# Editing a minibinder against a bacterial aldolase

The target was 2,4-dihydroxyhept-2-ene-1,7-dioic acid aldolase, from Pseudomonadota.

Target sequence: MSLNATAHVPTDTPGRYIGRLCKHFAHKLPVSHDETSGRIEFDGGVCLLKAENQGLSLRVESAREETLERLKQVVASHFERFAWQEALQLDWQ

Starting binder sequence: QLLPPKVFKAIKEIAFDAIDNDYDIYDGNIDFDKFYKAASKYNPISKKEFKRELKKLLKEYYEF

Here is the predicted structure of the unmutated complex.
Amino acid sequence: MSLNATAHVPTDTPGRYIGRLCKHFAHKLPVSHDETSGRIEFDGGVCLLKAENQGLSLRVESAREETLERLKQVVASHFERFAWQEALQLDWQ
Amino acid sequence: QLLPPKVFKAIKEIAFDAIDNDYDIYDGNIDFDKFYKAASKYNPISKKEFKRELKKLLKEYYEF
Repeated sequence: MSLNATAHVPTDTPGRYIGRLCKHFAHKLPVSHDETSGRIEFDGGVCLLKAENQGLSLRVESAREETLERLKQVVASHFERFAWQEALQLDWQ
Repeated sequence: QLLPPKVFKAIKEIAFDAIDNDYDIYDGNIDFDKFYKAASKYNPISKKEFKRELKKLLKEYYEF
């Protein structure tokens, strides 16, 4: 069974942030991505990215709540740092 | 030595443009002369200082 959290951020350039996030993690973790989607395999969970609905959708999944909360923090902090030009922030649901 | 804020921001934009275009910094073969030409339009910076600051920003992206 898997817990999850999702976020959506409006942007004209979702592929930019999919690329920046995935390229960063790719030298540490198993990652796959293209211009419209990404998957980052963290220890104990996964982050999914998708260009959709005029923006970027992110989903983190884990079997453990403590791991899920850490993934939310790690993904959001890196995304916000890489989206510095637009000053975008994630709001997890 | 600190760079003027406008020059530093321009170098940061060049660093993230390099990341977006898949320039590989881990093999050390970045064409700094090409990127230096882009930076020079914002005001003079030495080529040596430009290389140092660009490398620093790219390393921070991958290490952090």

All structures and binding effects described here were predicted, and none were measured.

## Round 1: E63S

The E63S variant's predicted affinity sank below that of its parent, the starting design. Glu63, in the binder's third helix, only grazed the target's Lys28, and serine did the same. Removing a negative charge near a lysine may have cost some attraction, but so faint a contact offered no firm explanation.

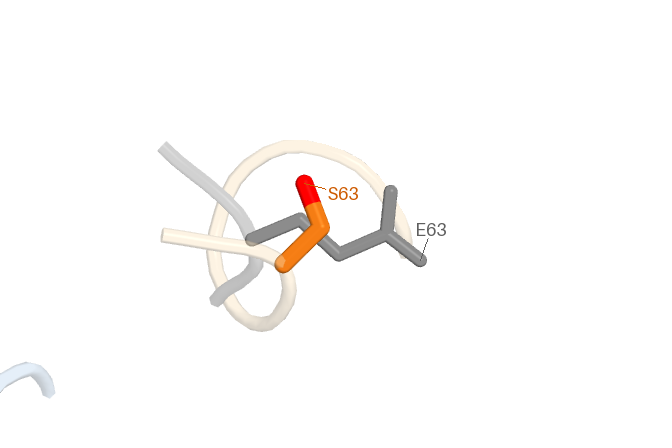
E63S, with the old side chain in gray and the new one in orange; target residues, blue in these close-ups, are too distant to appear here. Throughout, dashed lines are the polar contacts of just the one model drawn; a bond that most other predictions lack is treated as absent in the text.

## Round 2: K12E

Carrying K12E, the design was probably a far weaker binder than the parent. Lys12, in the binder's first helix, had rested against the target's Trp84, and the variant could not be placed reliably on the target. Lysine can lay its long hydrocarbon stem along an aromatic ring, whose face also attracts positive charge. The shorter, negative glutamate presumably suited that ring poorly.

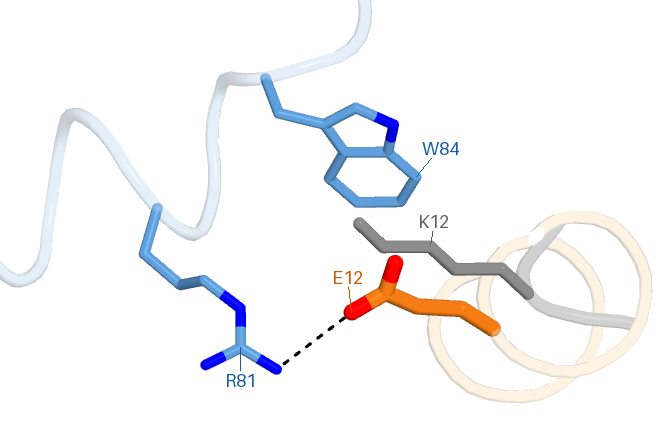
K12E beside the target's Arg81 and Trp84.

## Round 3: K12M+E13F+Y61F

With K12M+E13F+Y61F, the binder likely ranked far below the parent. Its Lys12 and Glu13 had both leaned on the target's Trp84, while Tyr61, in the third helix, had met the target's Arg20, His24 and Phe82. All three replacements were more hydrophobic, yet no convincing complex emerged. This round alone could not separate their effects.

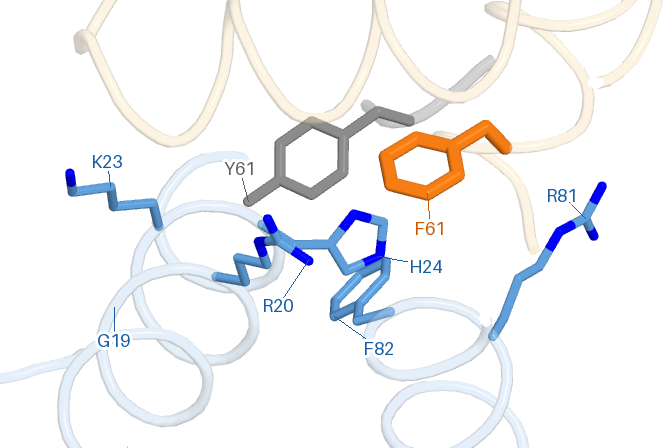
The Y61F edit among target residues including Arg20, His24, Arg81 and Phe82.

## Round 4: Y61F

Y61F alone rendered the binder more potent than the parent in the predictions. Tyr61 had hydrogen-bonded to the backbone of the target's Arg20 and His24, with its ring against His24 and Phe82. Phenylalanine gave up the hydroxyl's bonds but kept the ring contacts, nestled against Arg20 as well, and retained a hydrogen bond from its own backbone to His24.

Burying a hydroxyl means stripping water from it, and the bonds it made here may not have repaid that cost. This variant became the parent, and the result pointed to the first-helix edits as the likely trouble in round 3.

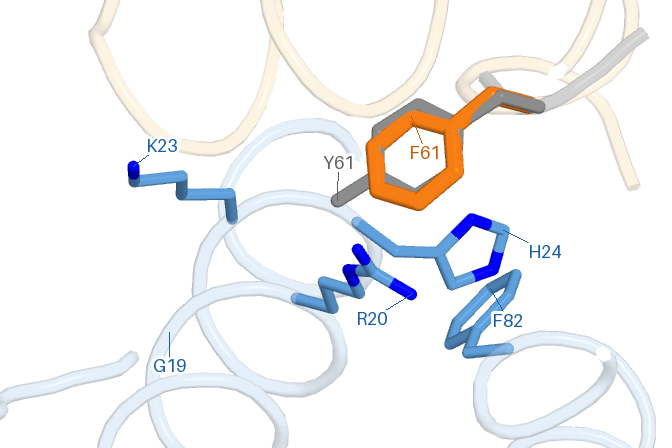
Y61F with the target's Gly19, Arg20, Lys23, His24 and Phe82.

## Round 5: A39I+N43Y+L57I

The A39I+N43Y+L57I variant's affinity probably rose above the parent's. The edits lay in the binder's second helix, the following loop and the third helix, respectively, and none of these positions held a lasting contact with the target before or after. The new side chains may have firmed up the binder's own fold, but the contacts did not explain the gain or single out an edit. All three were carried forward with Y61F as the new parent.

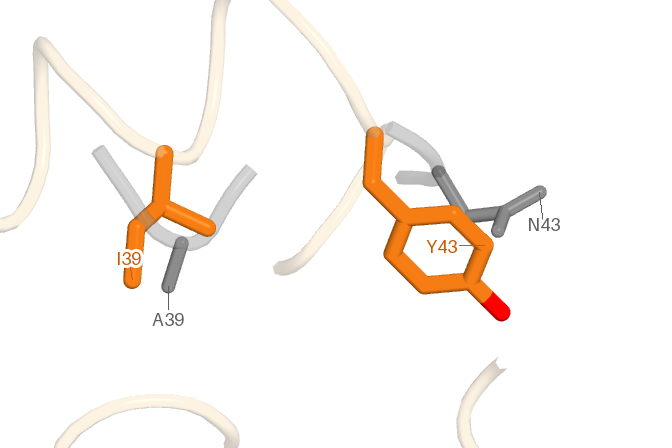
A39I and N43Y, with no target residue near enough to be drawn.

## Round 6: D22Q+F61S+E63D

Carrying D22Q+F61S+E63D, the design was probably a much weaker binder than the parent, and its position on the target became uncertain. The binder's loop residue Asp22 had formed a salt bridge with the target's Lys23, and Glu63 had brushed Lys28. The binder's Phe61 had sat among the target's Arg20, Lys23, His24 and Phe82. Trading that ring for a small, polar serine was a plausible cause, though it was not tested alone.

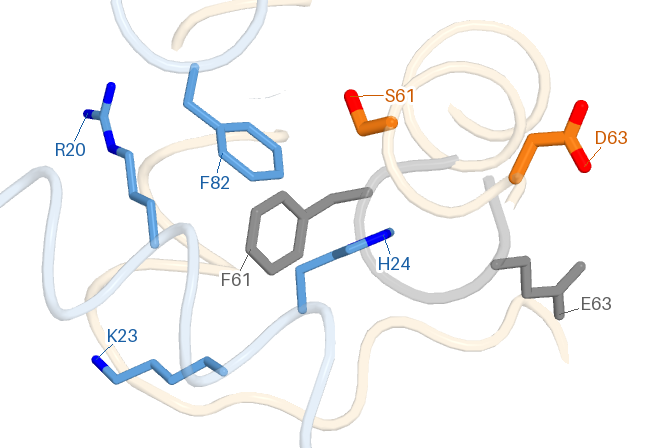
F61S and E63D with the target's Arg20, Lys23, His24 and Phe82.

## Round 7: E13M+I19E+D22Q

With E13M+I19E+D22Q, the binder likely fell far behind the parent, and no dependable binding mode was found. The parent's Glu13 had touched the target's Trp84 and Gln85 and hydrogen-bonded to the latter, a bond methionine is poorly equipped to make. The binder had also held the target's Lys23 through the backbone of Ile19 and the charge of Asp22. Disturbing either patch could have contributed.

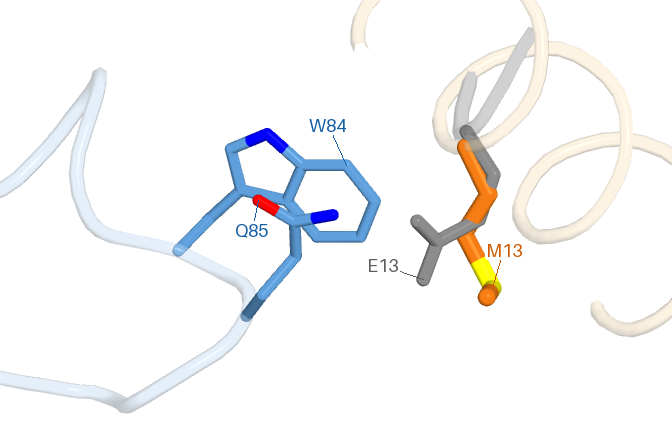
E13M near the target's Trp84 and Gln85, with the variant laid onto the parent's pose.

## Round 8: D20W

D20W was predicted to leave the binder far less potent than the parent. Asp20, in the first helix, had formed salt bridges with the target's Arg16 and Arg20, and its backbone had hydrogen-bonded to Lys23. Tryptophan put a bulky, neutral ring where a small acid had paired with positive charges. Lost attraction, crowding or both could explain why the variant had no well-defined seat on the target.

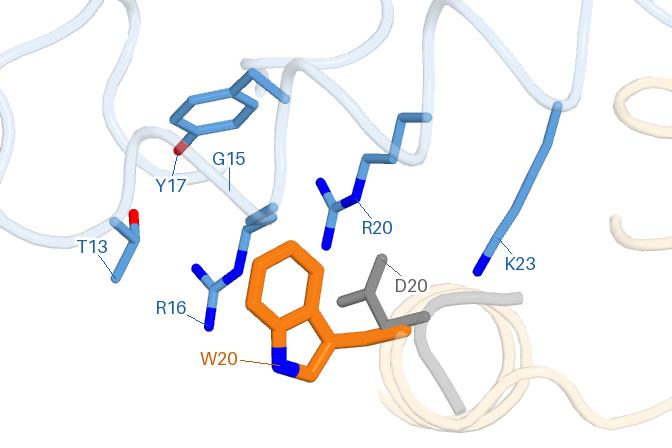
D20W overlaid on the parent's pose, with target residues including Arg16, Tyr17, Arg20 and Lys23.

## Round 9: V7I+K9R+E63S

The V7I+K9R+E63S variant's affinity probably stayed about level with the parent's. In the binder's first helix, position 7 remained out of steady contact, and Arg9 lay against the target's Trp84 as Lys9 had. Ser63 skimmed the target's His24 instead of Lys28, while the binder's terminal Phe64 gained contact with His24 and lost its backbone hydrogen bond to Arg81.

These shifts may have offset one another, though why the round 1 penalty for E63S did not show here was unclear. The parent was kept.

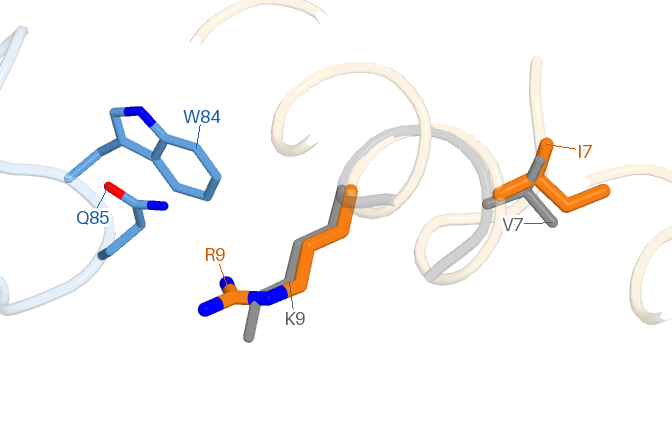
K9R and V7I with the target's Trp84 and Gln85.

## Round 10: F16K

Carrying F16K, the design probably bound far more weakly than the parent. Phe16, in the binder's first helix, had fitted against the target's Arg20, Phe82 and Trp84, and with lysine there was no trustworthy model of the complex. Aromatic rings and an arginine make good neighbors for a flat, nonpolar side chain. Lysine likely filled that space badly while bringing a positive charge close to Arg20.

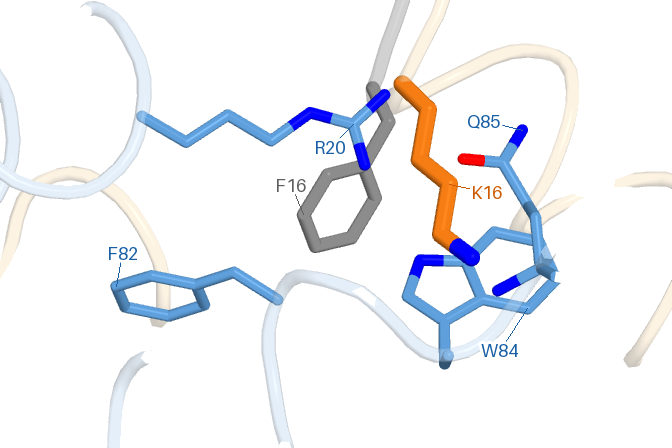
F16K laid onto the parent's pose, beside the target's Arg20, Phe82, Trp84 and Gln85.

## Round 11: Y62E

With Y62E, the binder likely ranked below the parent. Tyr62, in the third helix, had made only glancing contact with the target's Lys23, His24, His27 and Lys28, whereas glutamate settled against His27.

The effects spread. The binder's Phe64 gained backbone hydrogen bonds to the target's His24 and Lys28 and packing against His78, but lost its bond to Arg81. The binder's Glu13 also let go of the target's Gln85. The added contacts apparently did not make up for those lost.

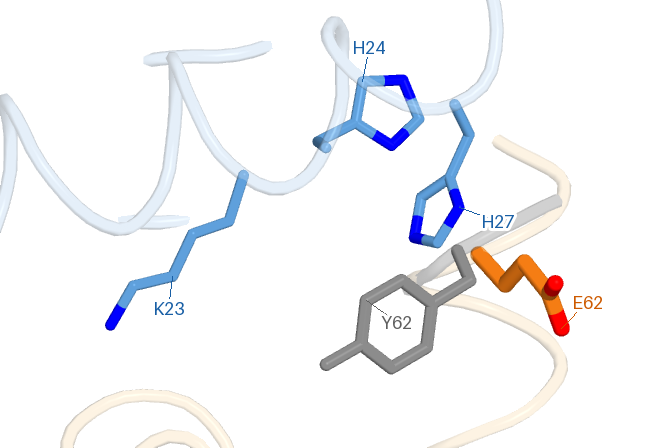
Y62E beside the target's Lys23, His24 and His27.

## Round 12: K9R

K9R alone probably left the binder about as potent as the parent. Both side chains rested on the target's Trp84, and both offer a long stem with a positive tip, which may have made them interchangeable here. The edit was not carried forward.

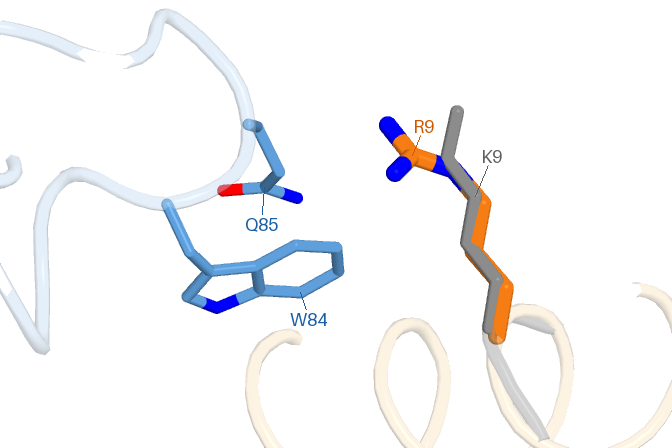
K9R next to the target's Trp84 and Gln85.

## Round 13: E13S+R52K+F61H

The E13S+R52K+F61H variant's predicted affinity dropped far below the parent's, and its docking was unresolved. Serine at binder position 13 was probably too short to reach the target's Trp84 and Gln85 as glutamate had. Histidine kept a ring at position 61, but offered a smaller, more polar one to the target's His24 and Phe82. Arg52, in the binder's third helix, had no stable target contact, so the other two edits were the likelier causes.

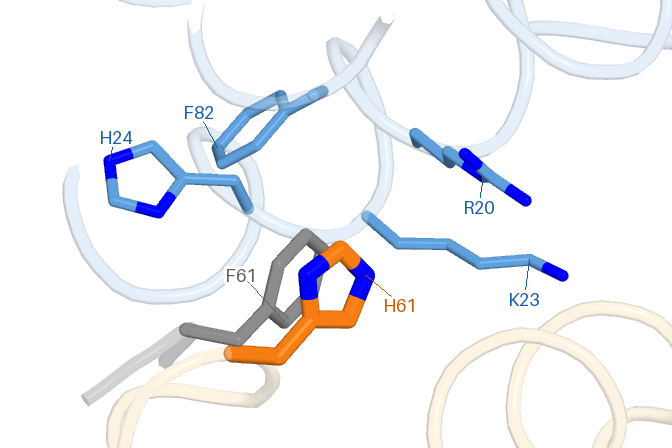
F61H superimposed on the parent's pose, with the target's Arg20, Lys23, His24 and Phe82.

## Round 14: K9R+D22G+I39V

Carrying K9R+D22G+I39V, the design probably bound much like the parent, which stayed in place. The binder's Arg9 preserved the contact with the target's Trp84, and Val39, like Ile39, stayed off the interface. Gly22 gave up the salt bridge to the target's Lys23 and barely reached that residue. The bridge therefore looked dispensable, at least alongside these edits.

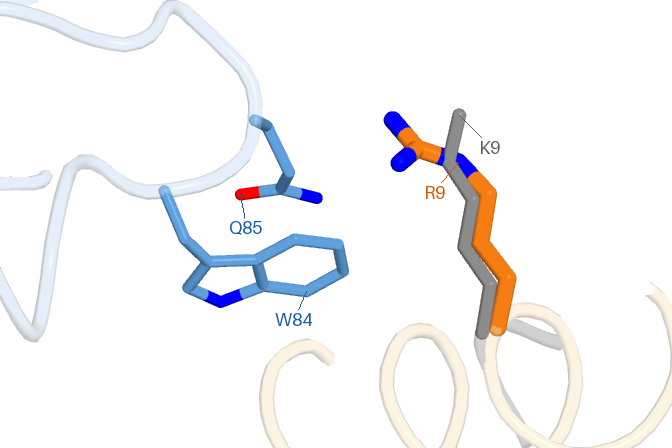
The K9R edit with the target's Trp84 and Gln85.

## Round 15: F16A+D22N+E60F

With F16A+D22N+E60F, the binder likely ranked far beneath the parent, without a credible bound arrangement. Alanine left only a methyl group where the binder's Phe16 had met the target's Arg20, Phe82 and Trp84. The other edits removed the charge paired with the target's Lys23 and replaced a third-helix glutamate that had grazed Arg81. Rounds 10 and 14 made the missing ring the leading suspect.

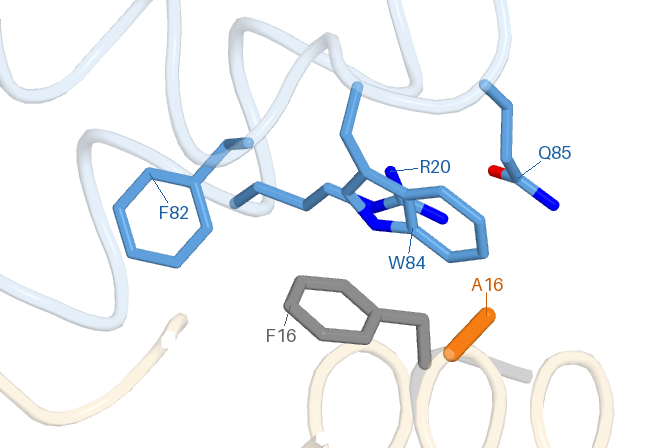
F16A facing the target's Arg20, Phe82, Trp84 and Gln85.

## Round 16: D20L+F61Y+F64Q

D20L+F61Y+F64Q was predicted to make the binder much less potent than the parent, and left its placement in doubt. Leucine could not reproduce Asp20's salt bridges to the target's Arg16 and Arg20, and F61Y reversed the favorable edit of round 4. Phe64 had bonded to the target's His78 and Arg81 through its backbone, which glutamine could in principle also do, so that edit's share was harder to judge.

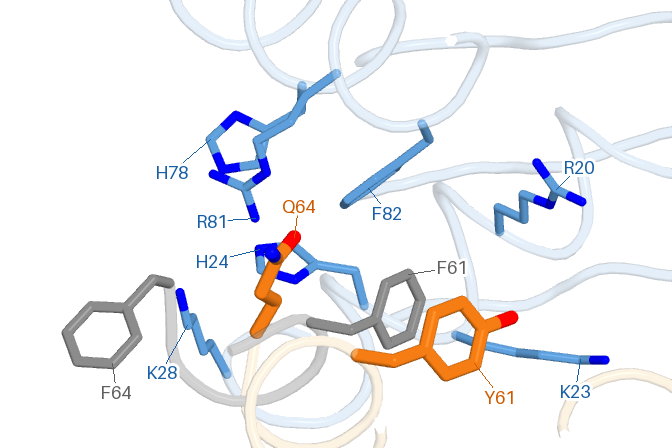
F61Y and F64Q laid onto the parent's pose, with target residues including His24, His78, Arg81 and Phe82.

## Round 17: F16E

The F16E variant's affinity probably sank far below the parent's. A carboxylate replaced the binder ring that had lain against the target's Arg20, Phe82 and Trp84, and no reliable complex resulted. Glutamate might have paired with Arg20, but both charges had now fared badly here, suggesting that this site depended on nonpolar packing.

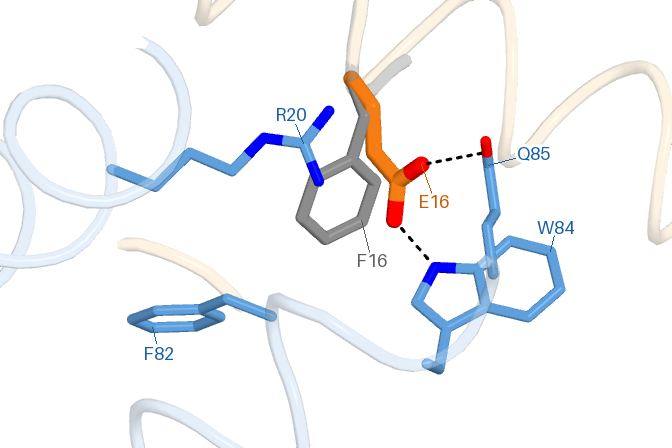
F16E among the target's Arg20, Phe82, Trp84 and Gln85.

## Round 18: K12L+E13V+E60Q

Carrying K12L+E13V+E60Q, the design was probably a far weaker binder than the parent. Leu12 and Val13 still touched the target's Trp84, but valine lost the hydrogen bond and packing with Gln85, and Gln60 lost the faint contact with the target's Arg81. Elsewhere in the binder, Lys9 left Trp84 and Phe64 lost its backbone bond to Arg81. No edit was isolated, but as in round 3, hydrophobic side chains seemed poor substitutes for the long, charged pair at positions 12 and 13.

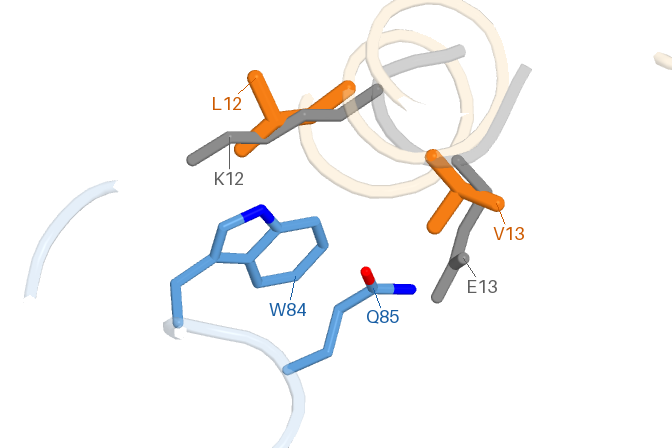
E13V and K12L beside the target's Trp84 and Gln85.

## Round 19: F16M+I19W+F61I

With F16M+I19W+F61I, the binder likely ranked far below the parent, and no clear binding geometry emerged. Both binder phenylalanines that had met the target's Arg20 and Phe82 lost their rings, while a bulky tryptophan replaced Ile19, whose backbone had bonded to the target's Lys23. Methionine and isoleucine are hydrophobic too, so flat aromatic shape may have mattered, although the tryptophan could also have been responsible.

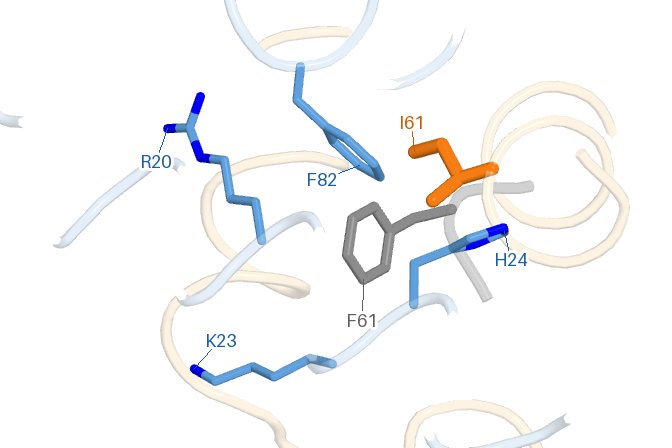
F61I with the target's Arg20, Lys23, His24 and Phe82.

## The final design

The best design was the parent established in round 5, carrying A39I+N43Y+L57I+Y61F. It was predicted to bind far better than the starting design, and its interface was modelled with confidence.

Final binder sequence: QLLPPKVFKAIKEIAFDAIDNDYDIYDGNIDFDKFYKAISKYYPISKKEFKRELKKILKEFYEF

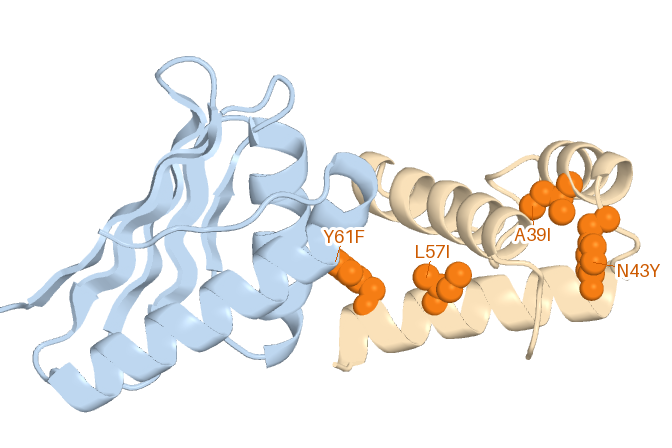
The whole final complex, with the target in pale blue, the binder in pale orange and the side chains that differ from the start as orange spheres.

## What this target wants from a binder

The predictions favored phenylalanine at binder positions 16 and 61. Both rings met the target's Arg20 and Phe82, with Phe16 also reaching Trp84 and Phe61 reaching Lys23 and His24. They also favored a small acid, Asp20, opposite the target's Arg16 and Arg20. Around the target's Trp84, the preferred binder side chains were long and charged: lysine or arginine at 9, lysine at 12, and glutamate at 13, which also hydrogen-bonded to the target's Gln85.

Backbone hydrogen bonds completed the modelled interface, from the binder's Ile19 to the target's Lys23 and from its Phe64 to the target's His78 and Arg81. Within the binder, Ile39, Tyr43 and Ile57 were favored as a group despite lacking steady target contacts, while the Asp22 salt bridge appeared optional.

The predictions argued against a charge at binder position 16, an acid at 12 or 62, and a large nonpolar residue at 20. They also disfavored tyrosine at 61 and, on the less direct evidence of combined edits, polar or nonaromatic replacements there and hydrophobic swaps at 12 and 13.